The target is a helix-turn-helix domain protein: MAEKEYEGIGYRMNRFRCNKRMTRTDLSNVTGIPVDKIISYERGLELPTELEMLKISIVLEVHWDDIIFPGGRPQYV

The starting binder is a nanobody, numbered sequentially along its chain: DVQLQASGGGSVQAGGSLRLSCVASQNTSSFYAMGWYRQVPGSQRERVALIMGSRTSYAGSVEGRFTISRDNAKNSIYLQMNNLKPEDSAVYYCRAQDGNSYWGQGTQVTVSS

Computed backbone of the complex, before any changes:
């Protein structure tokens, strides 16, 4: 297997960024993370460092745990 | 392949304590994040506690009562559960992320009033 699906993390980063109407360049400028890295993270090719994840979560106004693992609410609670 | 084995469940009276353990088949420092989920029949699994590096996050319903920790020397994470309530009764699962997501088998926690 030449490529692994980093299911959820890259997808959720992309979704949260788009919900904020930010381009990858916008996110890069605010976080200081190179745009090539942001592209790689969103495509699931590599993972953000712990510090990068924290910066991204703050800028996108989500908790870092919502990016790393999906939280579900029970359908019956 | 990654294997996660959760243990430490059991029955306890309300107000009691339990400590769950999750042992990984590889060094836990290789995981980007790990955590605990729980599930009652008929519901989705809900996130209970996560750890990424030294940072932790808790569901509001357990904050102040539960503590997640990691011991990389033992390839384990733990969930210390204090002041247990009947609503904490569930099957508890550990989960790990290294780019792929892995689940352990569950361990039952039952809290009687």
């Amino acid at each position: 297997m030449a490529e692994k699906e980093y299911e959820g993390i890259g997808y959720r980063m992309n979704r949260f960024r788009c919900n904020k109407r930010m381009t990858r360049t916008d996110l890069s400028n605010v976080t200081g993370i190179p745009v090539d890295k942001i592209i790689s993270y969103e495509r699931g090719l590599e993972l953000p460092t712990e510090l990068e994840m924290l910066k991204i979560s703050i800028v996108l106004e989500v908790h870092w745990d919502d990016i790393i693992f999906p939280g579900g609410r029970p359908q019956y609670v | 392949d990654v294997q996660l084995q959760a243990s430490g469940g059991g029955s306890v009276q309300a107000g009691g304590s339990l400590r769950l353990s999750c042992v990984a088949s590889q060094n836990t420092s290789s995981f980007y994040a790990m955590g605990w989920y729980r599930q009652v029949p008929g519901s989705q699994r809900e996130r209970v506690a996560l750890i990424m590096g030294s940072r932790t996050s808790y569901a509001g319903s357990v904050e102040g009562r539960f503590t997640i920790s990691r011991d990389n020397a033992k390839n384990s994470i733990y969930l210390q559960m204090n002041n247990l309530k009947p609503e904490d009764s569930a099957v508890y699962y550990c989960r790990a992320q290294d780019g792929n997501s892995y689940w352990g088998q569950g361990t039952q926690v039952t809290v009687s009033s």

All structures and binding outcomes here are predictions from modeled complexes, and none has been measured.

We start with binder Ser57 to Asp in CDR2 and Asn100 to Gly in CDR3, and the call is that predicted binding is sharply down. Ser57 rests against target Trp64 and hydrogen bonds to target Asp65, whereas Asn100 only grazes target Lys4. The variant has no reliable pose to inspect. A carboxylate facing Asp65 would probably be repelled, though the two mutations cannot be separated. The starting design remains the template.

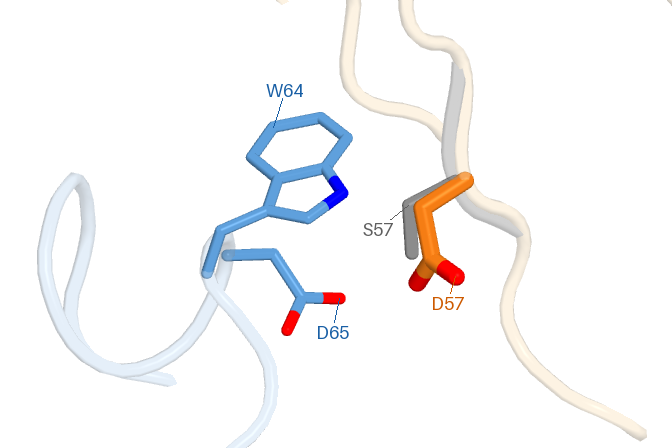
Ser57 to Asp, laid onto the earlier design's pose, with the old side chain in gray, the new in orange, and target Trp64 and Asp65 in blue. Dashes in these pictures mark polar contacts in a single prediction; the text follows the consensus of the predictions, so the two can differ.

Next is binder Leu50 to Tyr in CDR2; relative to the template, predicted binding deteriorates severely. The leucine lies against target Trp64, Asp65 and Phe69, and with tyrosine no convincing complex forms. I suspect the space between those aromatics suits a compact aliphatic group better than a long, rigid phenol. Leucine stays.

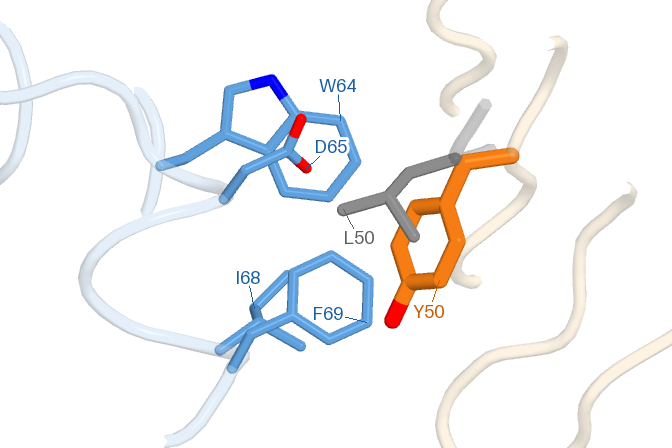
Leu50 to Tyr, with target Trp64, Asp65, Ile68 and Phe69.

Applied to the template, Ser57 to Asn with Ser101 to Thr is predicted to strongly disfavor binding. Binder Ser101 only brushes target Phe69, so suspicion falls on position 57, although the uncertain pose cannot confirm it. Asparagine is neutral, which suggests that size, beyond any charge effect, may matter beside target Trp64 and Asp65. Neither mutation is kept.

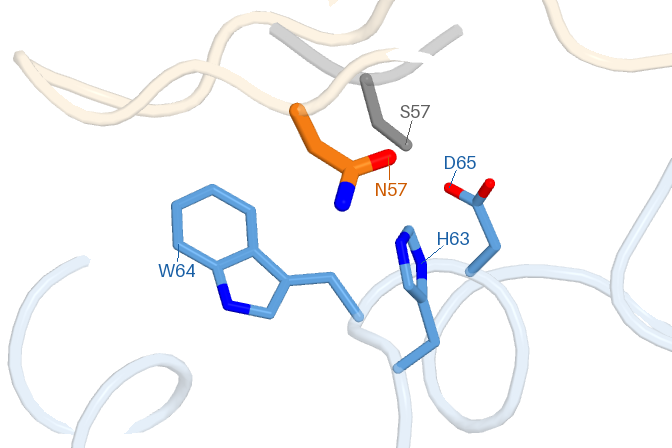
Ser57 to Asn, beside target His63, Trp64 and Asp65.

The expected effect on affinity of binder Tyr32 to Val in CDR1, with Asp98 to Ile in CDR3, is detrimental. Tyr32 covers a hydrophobic patch of target Ile9, Leu47, Pro48, Met53 and Ile68, and hydrogen bonds to the Pro48 backbone. Asp98 scarcely reaches target Leu47. The new contacts are uncertain, but valine has neither tyrosine's reach nor its hydroxyl, which may explain the loss. The template stands.

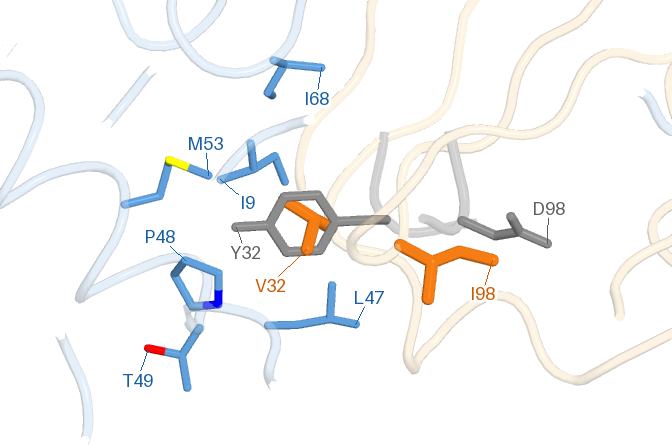
Tyr32 to Val and Asp98 to Ile, with target Ile9, Leu47, Pro48, Met53 and Ile68.

For binder Gly53 to Ser in CDR2 and Gly99 to Ala in CDR3, the computed call is that binding is down. The glycines lightly touch target Glu50 and Leu47, respectively, and the variant cannot be placed with confidence. Replacing glycine restricts a loop's backbone, but the contacts themselves do not explain this result. The pair is set aside.

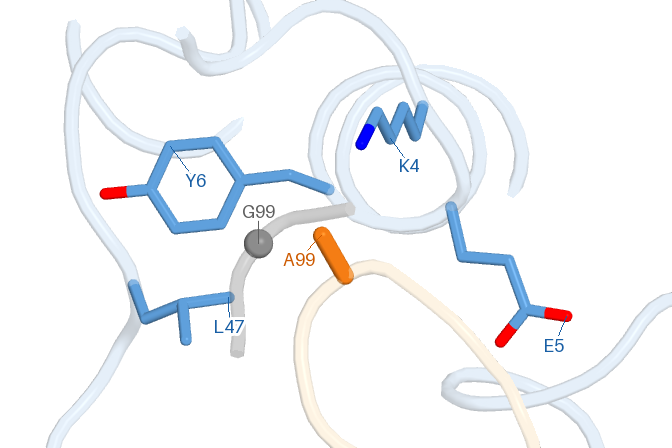
Gly99 to Ala, with target Lys4, Glu5, Tyr6 and Leu47.

Now take binder Met52 to Phe with Gly53 to Ser, both in CDR2; relative to the template, predicted binding improves. Phenylalanine meets the same target residues as methionine did, Glu50, Met53, Trp64 and Ile68, perhaps fitting them better with its broad, rigid ring. Ser53 adds packing and a hydrogen bond to target Glu50, while binder Ala33 loses contact with target Ile68. Either mutation could be responsible for the gain, and both enter the template.

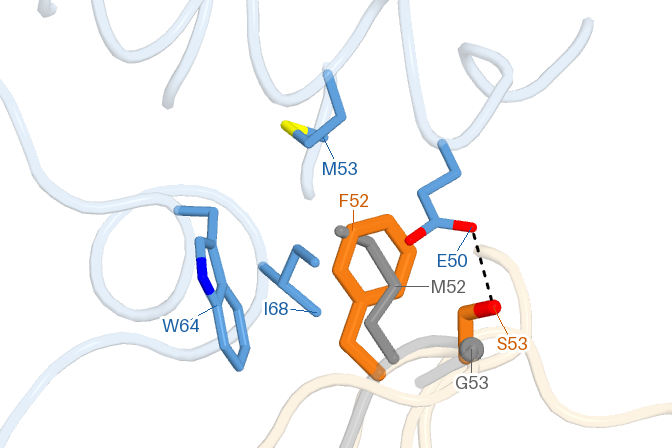
Met52 to Phe and Gly53 to Ser, with target Glu50, Met53, Trp64 and Ile68.

On this template, Tyr32 to Gln with Ser54 to Asn heavily disfavors modeled binding. Binder Ser54, in CDR2, has only a glancing contact with target Glu50, so Tyr32 is the likelier loss. No dependable pose emerges, but a flexible polar amide would seem a poor substitute for a ring against target Ile9, Leu47, Met53 and Ile68. Both mutations are dropped.

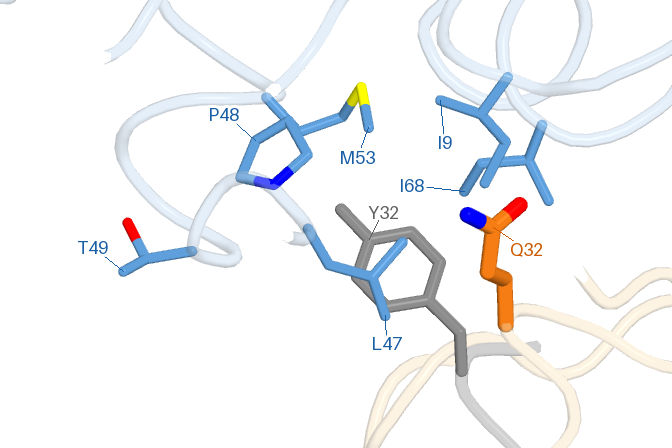
Tyr32 to Gln, among target Ile9, Leu47, Pro48, Met53 and Ile68.

The predicted effect of binder Ser53 to Arg with Thr56 to Leu, both in CDR2, is highly detrimental to affinity. Ser53 hydrogen bonds to target Glu50, while Thr56 hardly meets target Trp64. Arginine could in principle pair with the glutamate, yet the variant finds no well-defined pose. It may be too long for a gap that serine already spans. The template is unchanged.

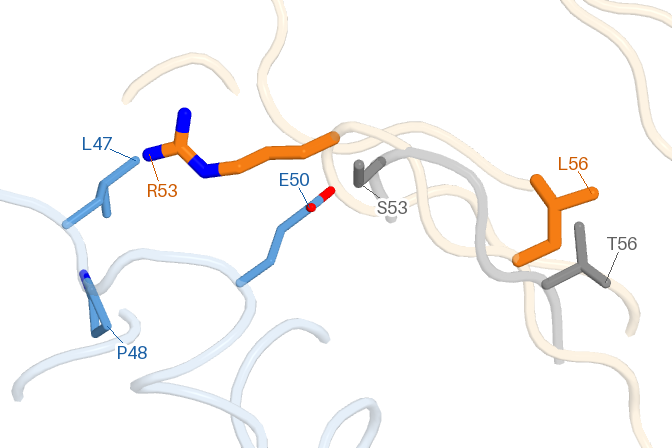
Ser53 to Arg and Thr56 to Leu, with target Leu47, Pro48 and Glu50.

Here is the call for binder Ala33 to Val in CDR1 and Ser101 to Trp in CDR3: predicted binding is far down. Ala33 sits against target Phe69, and in this template Ser101 hydrogen bonds to target Glu5. Both mutations add bulk, and one removes that hydroxyl. Crowding or a lost hydrogen bond is plausible, but without a trustworthy pose I cannot choose. Neither carries forward.

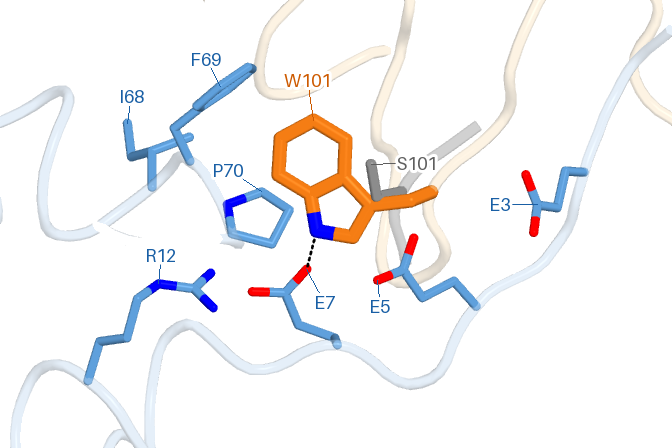
Ser101 to Trp, with target residues including Glu5, Arg12 and Phe69.

The next step is binder Ser53 to Arg alone; against the template, computed binding deteriorates greatly. The serine's hydrogen bond to target Glu50 is given up, and again no clear pose results. Arginine therefore does the damage without any change at binder Thr56, and fit seems to count for more here than complementary charge. Serine stays.

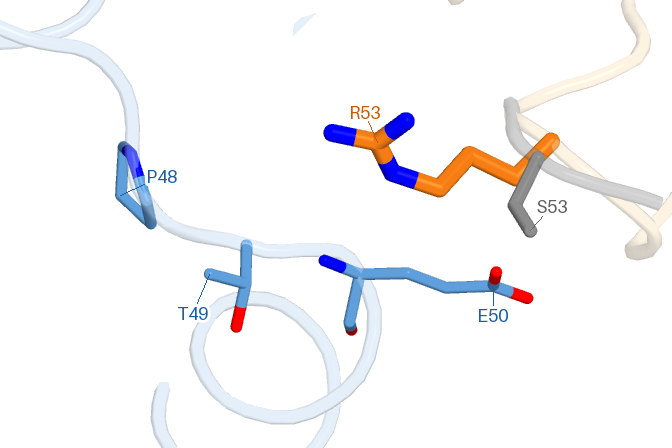
Ser53 to Arg, beside target Pro48, Thr49 and Glu50.

Introduced into the template, Met34 to Phe in CDR1 is expected to strongly disfavor binding. The methionine only skims target Phe69 and the variant's placement is uncertain, so contacts explain little. This position usually points into a nanobody's core, where a rigid ring might displace the loop carrying binder Tyr32 and Ala33. Methionine is retained.

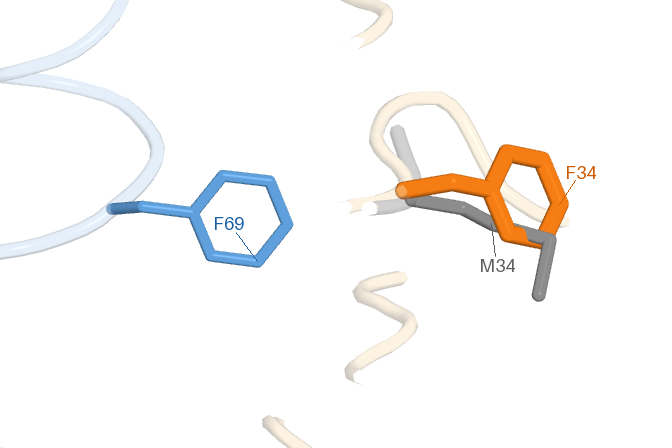
Met34 to Phe, laid onto the earlier design's pose, with target Phe69.

For binder Tyr102 to Lys in CDR3, essentially no effect on affinity is expected. The tyrosine brushes Ala2, Glu3 and Lys4 at the target's N-terminal end, and the lysine makes no persistent contact. Those peripheral touches apparently contribute little, and the template keeps its tyrosine.

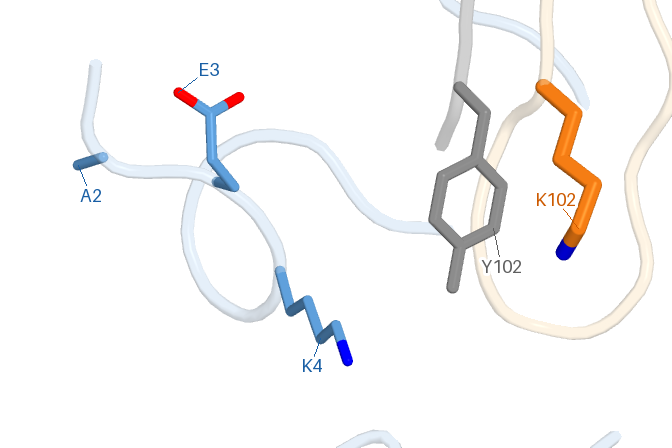
Tyr102 to Lys, with target Ala2, Glu3 and Lys4.

With binder Ala33 to Ser, the prediction is that binding is steeply down. Alanine's methyl lies against target Phe69, and the serine variant has no credible pose. The added hydroxyl may be buried without a partner, or simply lack room. A tight, nonpolar site would also fit the earlier result with valine. Alanine remains.

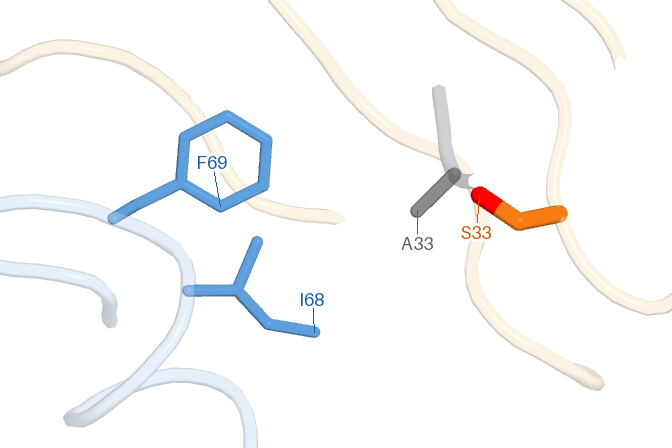
Ala33 to Ser, next to target Ile68 and Phe69.

Then comes binder Gly99 to Leu with Asn100 to Asp, in CDR3; relative to the template, modeled binding improves. Where glycine just reached target Leu47, leucine lies against both Glu46 and Leu47. Position 100 has no stable contact before or after. Elsewhere, target Phe69 loses its backbone hydrogen bond with binder Arg47 and its packing with binder Gln97. Leucine's added nonpolar surface is the more visible explanation, though the aspartate may contribute. Both join the template.

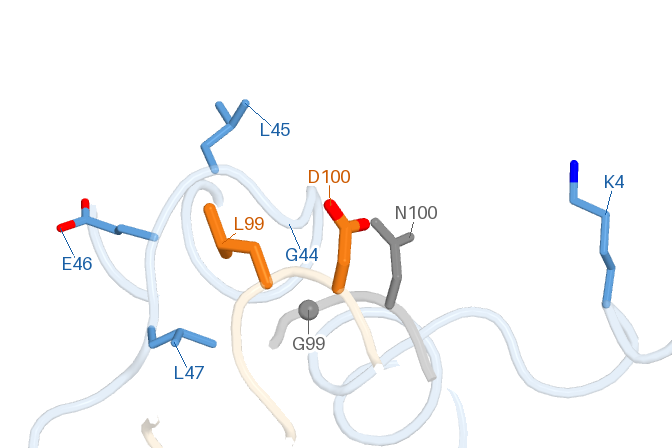
Gly99 to Leu and Asn100 to Asp, with target Lys4, Gly44, Leu45, Glu46 and Leu47.

Applied to that template, Tyr32 to Lys with Leu50 to Tyr greatly disfavors predicted binding. Lysine would bring a charge to the hydrophobic patch around target Ile9 and Met53, while tyrosine at 50, beside target Trp64 and Phe69, has already fared badly alone. The pose is unresolved, and both mutations may hurt. Neither is adopted.

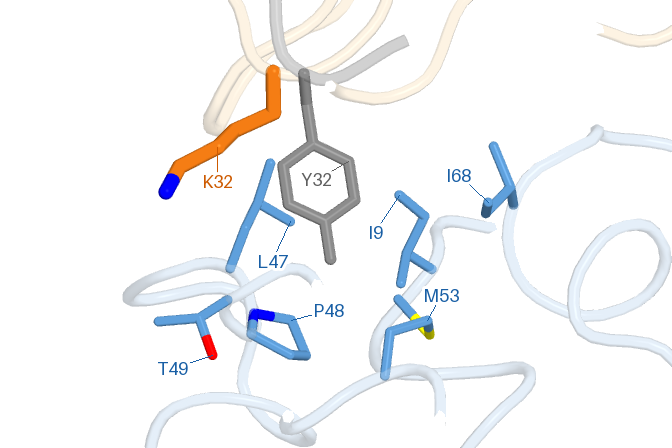
Tyr32 to Lys, among target Ile9, Leu47, Pro48, Met53 and Ile68.

The computed effect on affinity of binder Phe52 to Tyr is severely detrimental. Phenylalanine nestles among target Glu50, Met53, Trp64 and Ile68, and one added hydroxyl leaves no reliable complex. Since methionine and phenylalanine are both accommodated, I infer that the site has no room or no partner for a polar tip. Phenylalanine stays.

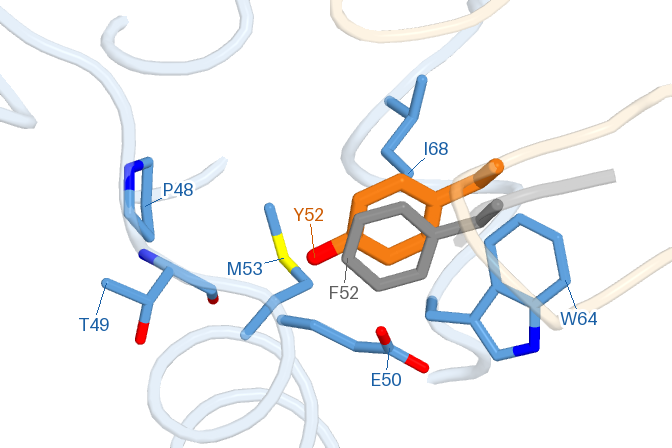
Phe52 to Tyr, with target Glu50, Met53, Trp64 and Ile68.

For binder Arg95 to Thr, at the base of CDR3, the call is that predicted binding is up. Arginine contacts target Phe69 and Pro70, while threonine keeps only Phe69, and binder Gln97 loses target Ile9. However, the binder's framework Arg47 gains hydrogen bonds to the backbone of target Phe69 and Pro70, and packs against target Gly72. A smaller, neutral side chain may let this target loop settle against the framework. Thr95 goes into the template.

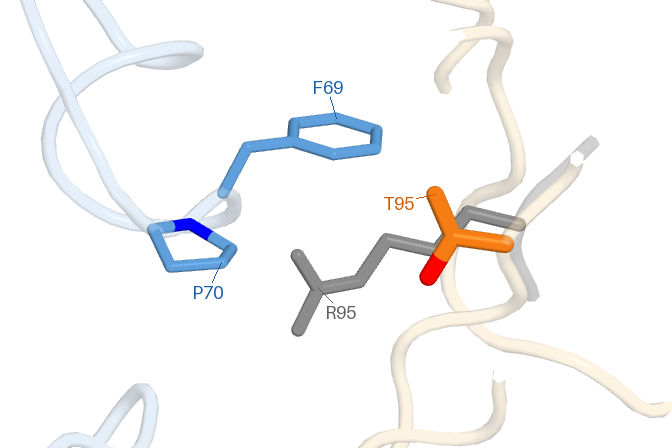
Arg95 to Thr, with target Phe69 and Pro70.

Consider binder Gln97 to Leu with Asp98 to Asn, in CDR3; relative to the template, predicted binding deteriorates sharply. Leucine keeps glutamine's contact with target Phe69 and adds Ile68, while position 98 still only grazes target Leu47. Binder Leu50 picks up target Trp64, but binder Arg47 loses its hydrogen bond to target Pro70 and its contact with Gly72, and binder Trp103 trades target Pro70 for Glu3. A looser hold on that target loop may outweigh the added packing, though neither mutation is isolated. Both are discarded.

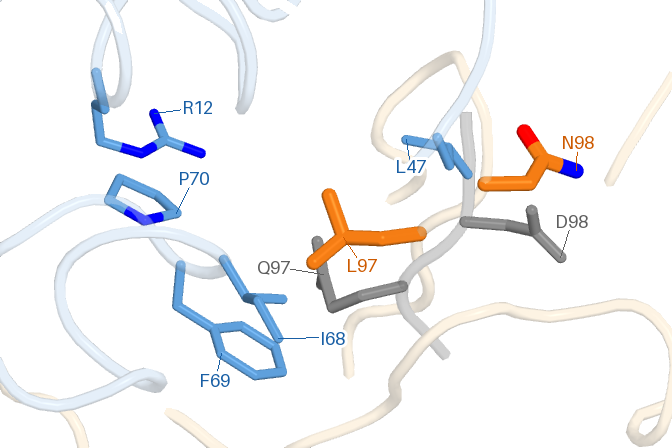
Gln97 to Leu and Asp98 to Asn, with target Arg12, Leu47, Ile68, Phe69 and Pro70.

The best design carries Met52 to Phe, Gly53 to Ser, Arg95 to Thr, Gly99 to Leu and Asn100 to Asp. It is predicted to bind far better than the start, with a confidently modeled interface.

Its sequence is: DVQLQASGGGSVQAGGSLRLSCVASQNTSSFYAMGWYRQVPGSQRERVALIFSSRTSYAGSVEGRFTISRDNAKNSIYLQMNNLKPEDSAVYYCTAQDLDSYWGQGTQVTVSS

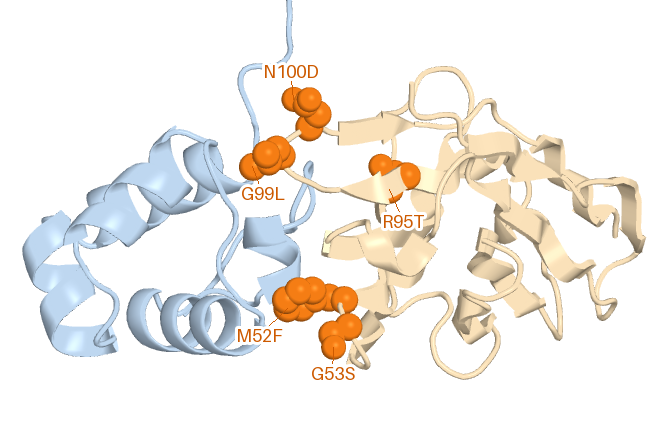
The whole final complex, with the target pale blue, the binder pale orange, and side chains that differ from the start as orange spheres.

The predictions favor a binder that covers this target's hydrophobic surface with closely fitted side chains. That means tyrosine at binder position 32, spanning the patch around target Ile9, Met53 and Ile68 and bonding to the Pro48 backbone, and phenylalanine at 52 against target Met53 and Trp64. Target Phe69 is best met by compact binder residues, Ala33, Leu50 and Thr95, along with Gln97. Binder Leu99 extends the packing to target Leu45, Glu46 and Leu47.

Around that center, they favor polar partners of suitable length. Binder Ser53 and Ser57 hydrogen bond to target Glu50 and Asp65, respectively, while binder Arg55 forms a salt bridge with Glu50, and binder Arg47 with Asp65 and Asp66. The binder's framework Tyr37, Arg47 and Trp103 hold the target loop around Pro70, although their roles, like that of Arg55, are inferred from contacts alone.

The predictions argue against removing the ring at binder position 32, adding hydroxyls at 33 or 52, putting aromatics at 34 or 50, placing arginine at 53, and probably enlarging 57. Extra hydrophobic contact appears worthwhile only where it largely preserves the framework's hold on the target loop.